# A helical minibinder against a nucleotidyltransferase domain

The target was a nucleotidyltransferase domain-containing protein from the Terrabacteria group. Its site was one face of a helix, with exposed hydrophobic side chains bordered by glutamates, together with a neighboring strand.

Target sequence: MGAEGAREPVTAGAENAPHTGATGIPDQVRSALRACFQAYPWVKRVLVFGSRARGDAEERSDIDLAVEAPGASEHQWLELYFAIEELDTLLKIDLVRLEHASDELRREILSHGVTVYERS

Starting binder, 64 residues: HLTLAEEIGYLFFRVYLRVKGQVSLEIFLSFLESEVERYAHDPEKRDAYKEAIDIFIELVKEAQ

A model of the two together, with the target as the first chain:
Amino acid sequence: MGAEGAREPVTAGAENAPHTGATGIPDQVRSALRACFQAYPWVKRVLVFGSRARGDAEERSDIDLAVEAPGASEHQWLELYFAIEELDTLLKIDLVRLEHASDELRREILSHGVTVYERS
Amino acid sequence: HLTLAEEIGYLFFRVYLRVKGQVSLEIFLSFLESEVERYAHDPEKRDAYKEAIDIFIELVKEAQ
């Protein structure tokens, strides 16, 4: 439940498409993702990459996320993956461990990715 | 109508397909076995998880 100060939901103005902002991720999904990542203290930063970061994603495109999680065990990684799979969305969400990505992919993500979550 | 074990087994399989390039089947199974132990005090859920692991193994075999 939002606080009493929440604005009224935005009605569908000129279209019915979900609002995605800079991440290319629908607002409802983005909020669920951020809440999920907040629950795992070892997650430091998450960036969207691929079509949603480029701005050429279609409504049903996969969501590709790079997760910065130095020192996380494989057990912790699987806990996060299961949590993400159980989110209330039909969109496919793929997680890539930033520390294990190829040098080429890591450079692309860090140069062109859009931050979705960053632990303060 | 899926049983609880079938629902859980299909969940295991979906996650495995998405993570298999990052985590081996051996490690994935080890994780699942550890989750069964977390439910030692809930026999119904523990039994469902055990059956779900068997269902998952069969799904992996069928996909090969």

On the target helix, L78, Y81 and F82 formed the hydrophobic center. E74, H75, W77 and E79 lay toward one end and E85 and E86 toward the other, while K92 to L95 supplied the adjoining loop and strand. All structures and binding effects described here were computed, and would need experiments to confirm them. Each candidate was compared with its parent, the best design up to that point.

## Helix 3 and the helices facing the target

The first candidate carried F56Q in binder helix 3, where the phenylalanine had no lasting contact with the target. It ranked level with the parent and was not kept. The glutamine made no steady contact either, consistent with a position outside the interface.

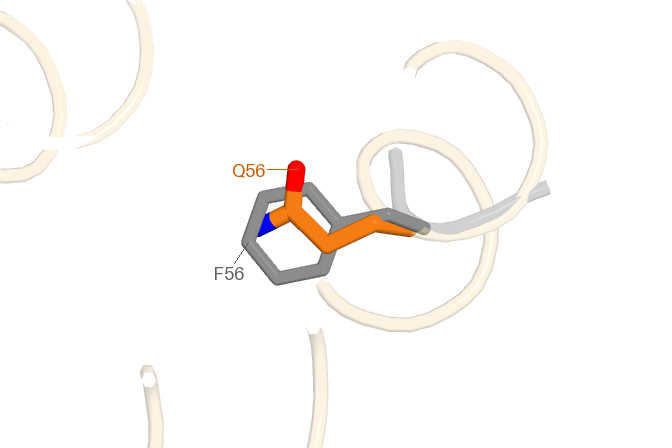
F56Q, with no target residue near enough to draw; close-ups show the old side chain in gray, the new one in orange and target residues in blue. These views use one predicted model apiece and draw its polar contacts as dashes; the text counts only contacts that most of the models share.

V19T changed a helix 1 valine that rested against target L78 and Y81. This candidate ranked far worse, and could not be placed reliably on the target. Threonine is close to valine in shape, so the likely cost was putting a hydroxyl in place of a methyl against a hydrophobic surface.

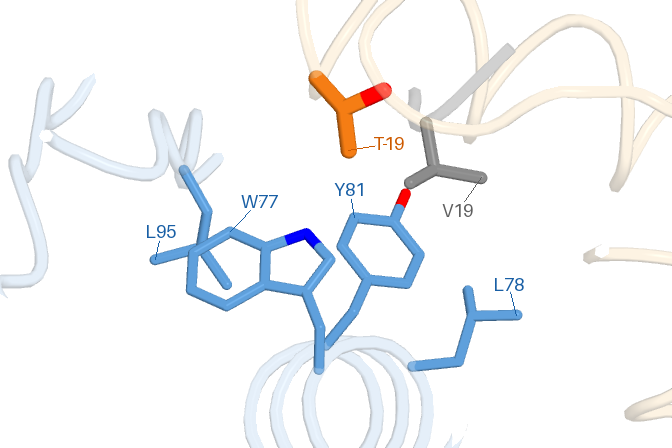
V19T beside target W77, L78, Y81 and L95.

R14A+R18S+F31L+S34N replaced two arginines paired with target E85, of which R18 also reached Y81, K92, I93 and D94. Binder F31 had covered target H75, L78, E79 and F82, while S34 grazed H75. The set was predicted to impair binding severely. No dependable bound arrangement emerged; lost salt bridges and reduced packing were both plausible causes.

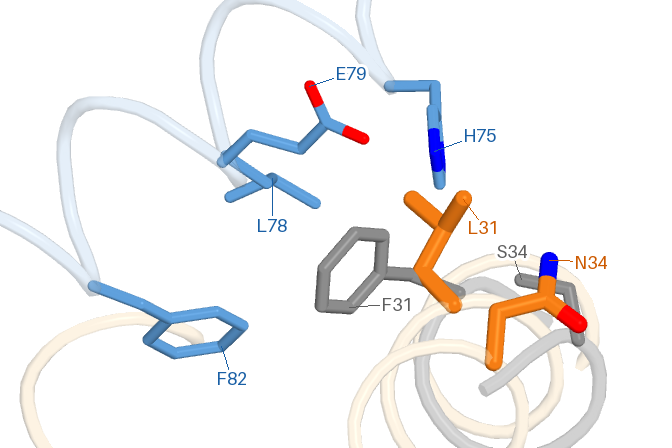
F31L and S34N with target H75, L78, E79 and F82.

L32K altered a helix 2 leucine that only brushed target F82. By the score, it was far inferior. The lysine lay against F82, and binder E35 no longer sat near target E79, neither of which explained the drop. Burying a charge at the edge of the binder's core may have been responsible.

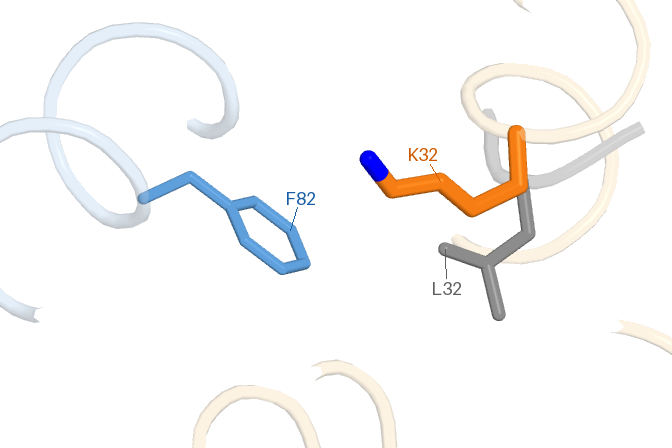
L32K next to target F82.

## The target's strand and helix face

In F12L+R18M+Q22A+L32I, binder F12 and L32 had touched target F82, and R18 had bridged E85 and D94. Binder Q22 had hydrogen-bonded to target W77 and the L95 backbone. The candidate ranked far worse. L12 and I32 both met F82, but M18 only leaned on Y81 and E85, A22 made neither hydrogen bond, and binder I27 left target E74. Losing the polar links to the strand probably contributed.

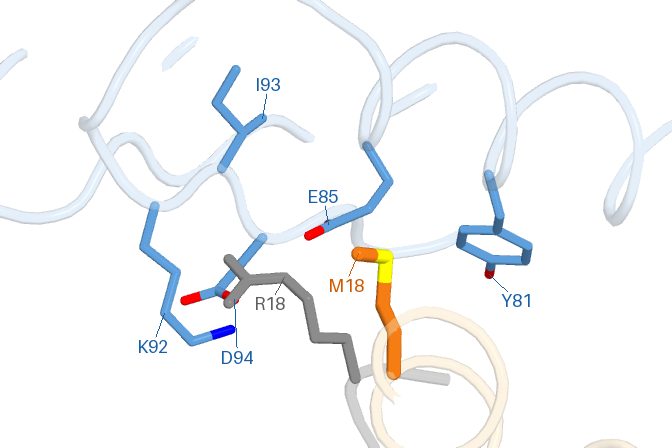
R18M among target Y81, E85, K92, I93 and D94.

F12D+Q22M+F31E+E35I exchanged two rings that contacted target F82, the hydrogen-bonding glutamine, and a glutamate near target E79. Predicted binding was greatly impaired, with no trustworthy placement of the binder. Two new carboxylates seemed ill suited to a hydrophobic patch ringed by acids, although no single change could be blamed.

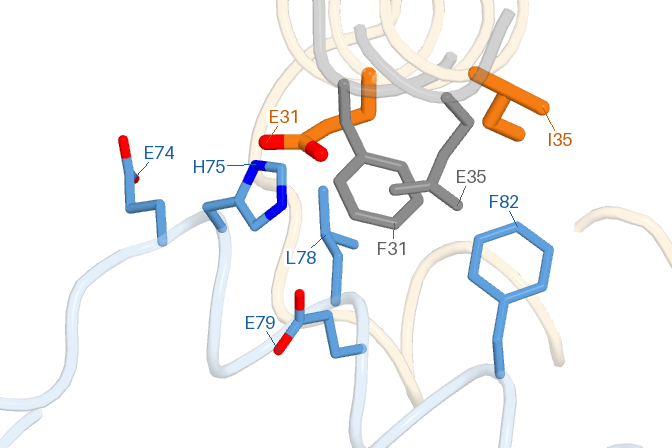
F31E and E35I, laid onto the parent's pose, with target E74, H75, L78, E79 and F82.

Next came F12Y+R14E+F31A+L32F, at three binder positions touching target F82 and at the arginine paired with E85. It proved far inferior by the score. Y12 gained a hydrogen bond to target E86, but E14 lost the salt bridge, A31 no longer reached E79, and binder E35 approached the like-charged E86. Among other shifts, binder V19 lost target L78 and Q22 lost W77. Charge repulsion and thinner packing likely outweighed the new bond.

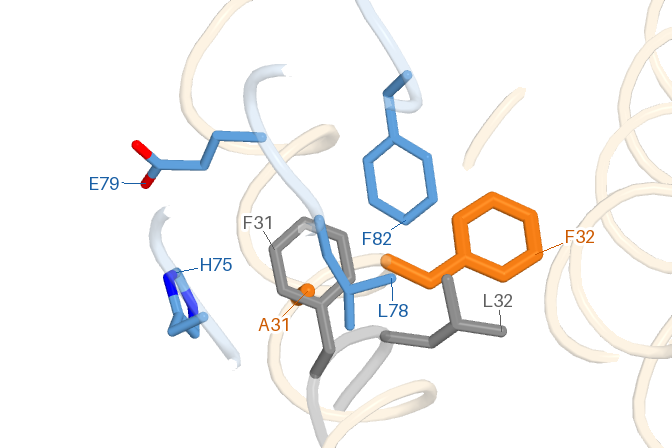
F31A and L32F facing target H75, L78, E79 and F82.

F12Y+R18K+L32V+S34E involved two binder residues on target F82, the arginine spanning helix and strand, and the serine near target H75. It ranked worse than the parent. E34 formed a hydrogen bond to H75, and K18 kept Y81, K92 and E85 but lost D94 and the I93 backbone. Lysine's single amine may have been unable to serve as many partners as arginine's broad guanidinium group.

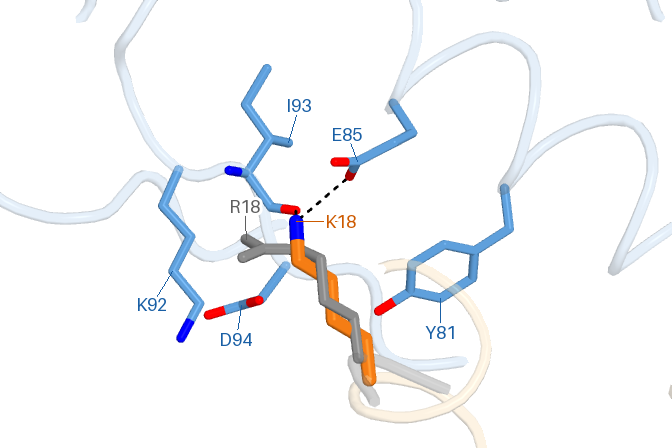
R18K with target Y81, E85, K92, I93 and D94.

V15L enlarged a helix 1 valine seated against target F82 and E85. The change was predicted to impair binding sharply, and left the binder without a credible docked position. Since leucine is also hydrophobic, the likely problem was too little room between the helices. The starting design remained the parent.

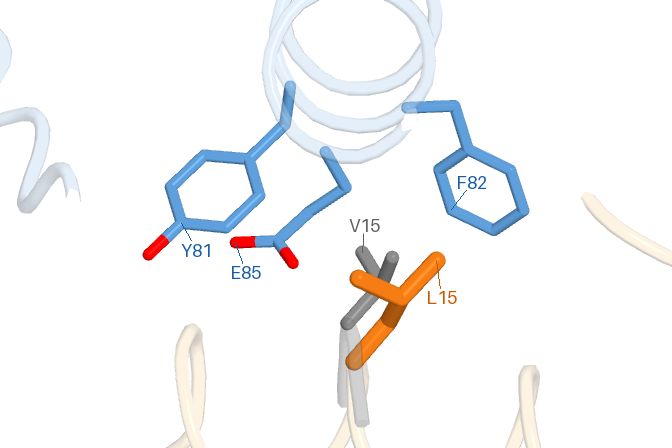
V15L against target Y81, F82 and E85.

## Helix 2 and the acidic rim

E35M replaced a binder glutamate that lay close to target E79. This candidate ranked better and became the parent. The methionine had no steady target contact, while binder S30 gained a hydrogen bond to target H75. Relief of repulsion between the two acids was the simplest reading, perhaps letting helix 2 settle more favorably.

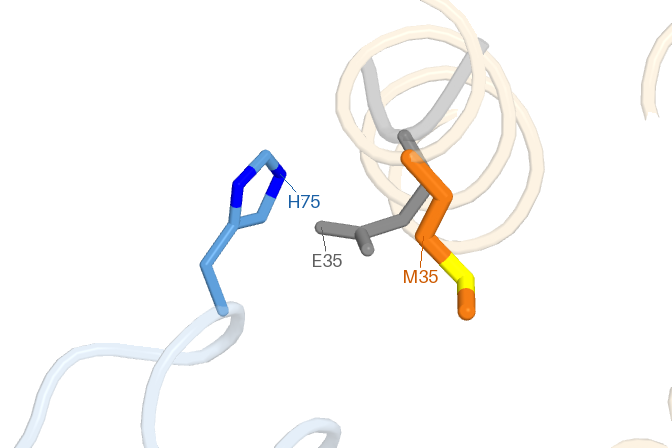
E35M, shown with target H75.

R38H changed a helix 2 arginine that, in this parent, formed a salt bridge with target E79. Predicted binding was essentially unchanged, and R38 stayed. The histidine made no lasting contact, suggesting that the bridge was worth little, as is common for ion pairs exposed to water.

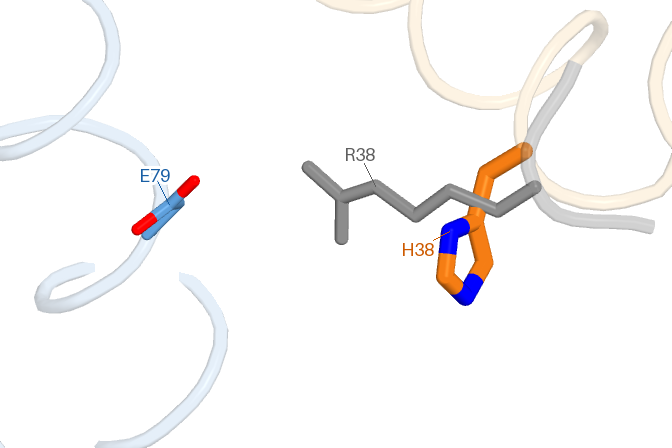
R38H near target E79.

## The hydrophobic center and the binder loop

F28S altered a helix 2 ring lying across target L78 and F82. It ranked far worse. The serine merely grazed L78, and the bond from binder S30 to target H75 disappeared. New contacts from binder F12 to L78 and V23 to E74 apparently could not make up for the gap left by the ring.

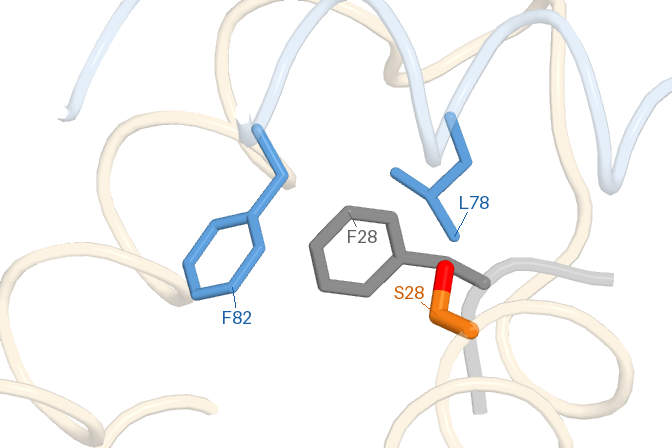
F28S over target L78 and F82.

R14I+R18M+Q22E+F28Y replaced the arginines paired with target E85 and D94, the glutamine bonded to W77, and the ring on L78 and F82. The result was far inferior by the score, with no reliable complex. Removing two positive charges and adding a negative one probably suited this acidic site poorly, and the tyrosine hydroxyl may have added a burial cost.

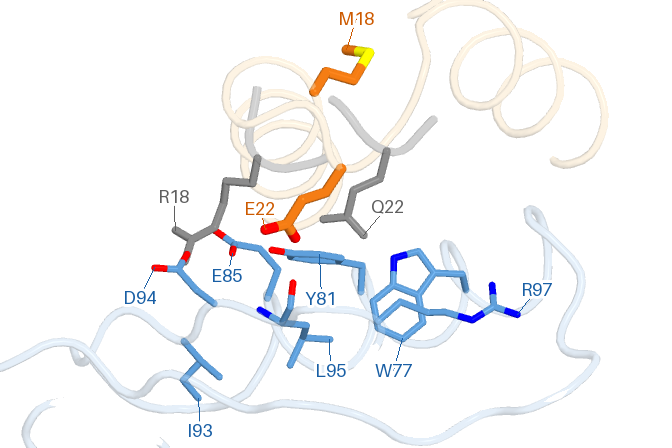
R18M and Q22E, laid onto the parent's pose, with target W77, Y81, E85, I93, D94, L95 and R97.

F12M+S24P+F31H+F56Q changed binder F12, which sat on target F82, and F31, which covered H75, L78, E79 and F82. Neither S24 in the loop nor F56 had a steady target contact. The combination was predicted to improve binding, and all four changes joined E35M in the new parent.

M12 still met F82, and H31 kept the old ring's partners while adding a hydrogen bond to H75. P24 lightly touched target E74. Binder M35 now lay against F82 and R14 against E85, whereas V15 lost Y81 and S30 lost its bond to H75. Histidine plausibly suited the border between hydrophobic and polar surface, though this candidate could not apportion the gain.

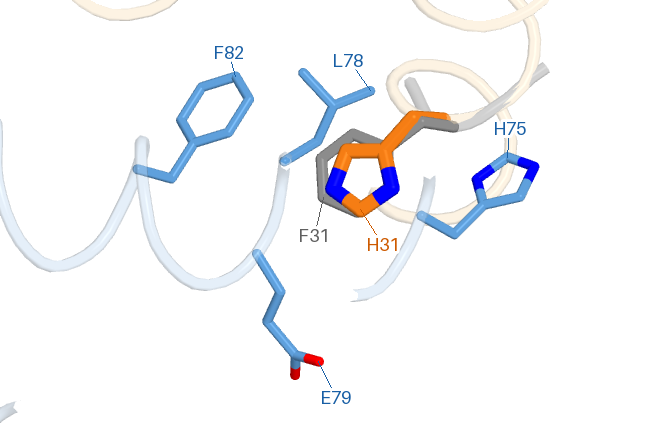
F31H with target H75, L78, E79 and F82.

M12W put tryptophan in place of the methionine touching target F82. It ranked far worse. The tryptophan still contacted F82, but binder L11 lost that residue, R14 lost its packing on E85, and Q22 lost its bond to the L95 backbone. The bulky indole may have pushed helix 1 out of position.

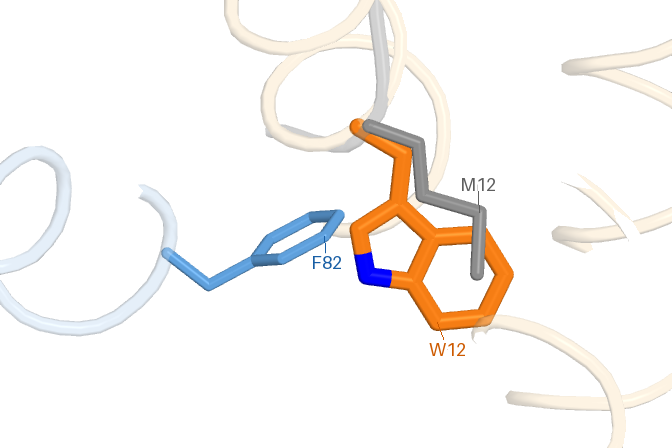
M12W beside target F82.

F28T returned to the binder ring spanning target L78 and F82. A large impairment of binding was predicted, and no convincing bound position was found. As with serine, a small polar side chain seemed unable to fill the ring's place.

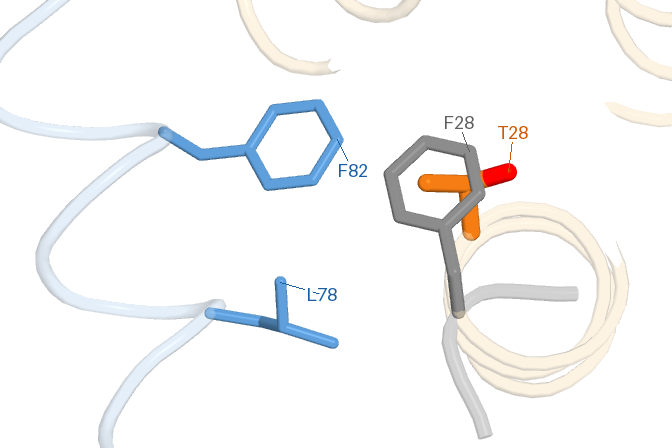
F28T, laid onto the parent's pose, with target L78 and F82.

P24S restored the original loop serine where proline had just grazed target E74. This candidate was far inferior by the score. The serine grazed E74 too, and binder V23 gained contact with it, but Q22 lost its hydrogen bond to the L95 backbone. Proline therefore mattered in this background, probably by stiffening the loop that presented Q22.

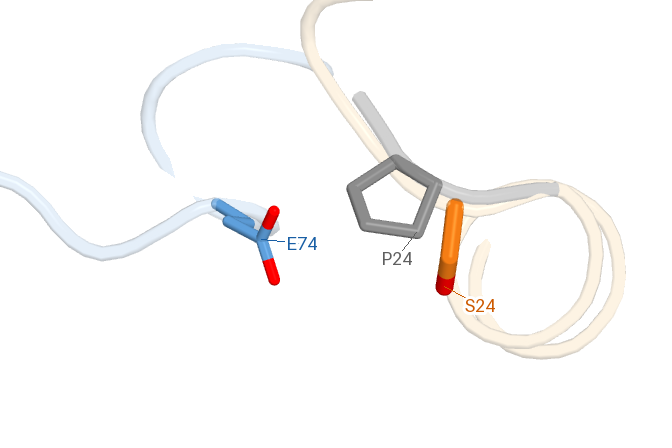
P24S near target E74.

## The whole interface

The best design carried F12M+S24P+F31H+E35M+F56Q. It ranked far better than the start, and its interface was predicted with confidence.

Final binder: HLTLAEEIGYLMFRVYLRVKGQVPLEIFLSHLESMVERYAHDPEKRDAYKEAIDIQIELVKEAQ

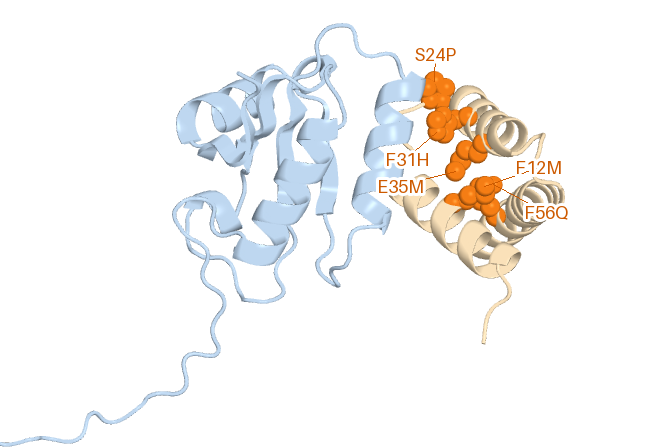
The final complex, with the target in pale blue, the binder in pale orange and side chains that differ from the start as orange spheres.

The predictions favored a closely fitted hydrophobic surface over target L78, Y81 and F82. On the binder, that meant valines at 15 and 19, a phenylalanine at 28, and nonpolar support from L11, M12, V23 and L32. Single changes argued against extra bulk at 15, tryptophan at 12, small polar residues at 19 or 28, and lysine at 32.

Around that center, the favored designs kept R14 and R18 facing target E85 and D94, Q22 bonding to W77 and the L95 backbone, and a ring at 31, where histidine could also bond to H75. Those four positions were changed only in combinations, so their individual worth remained uncertain. Evidence was more direct for neutral methionine over glutamate at 35, near target E79, and for proline at 24 in the final loop. Positions 38 and 56 tolerated the changes tried. Overall, the predictions favored snug central packing, positive or neutral groups opposite the target's acids, and a loop held in reach of its strand.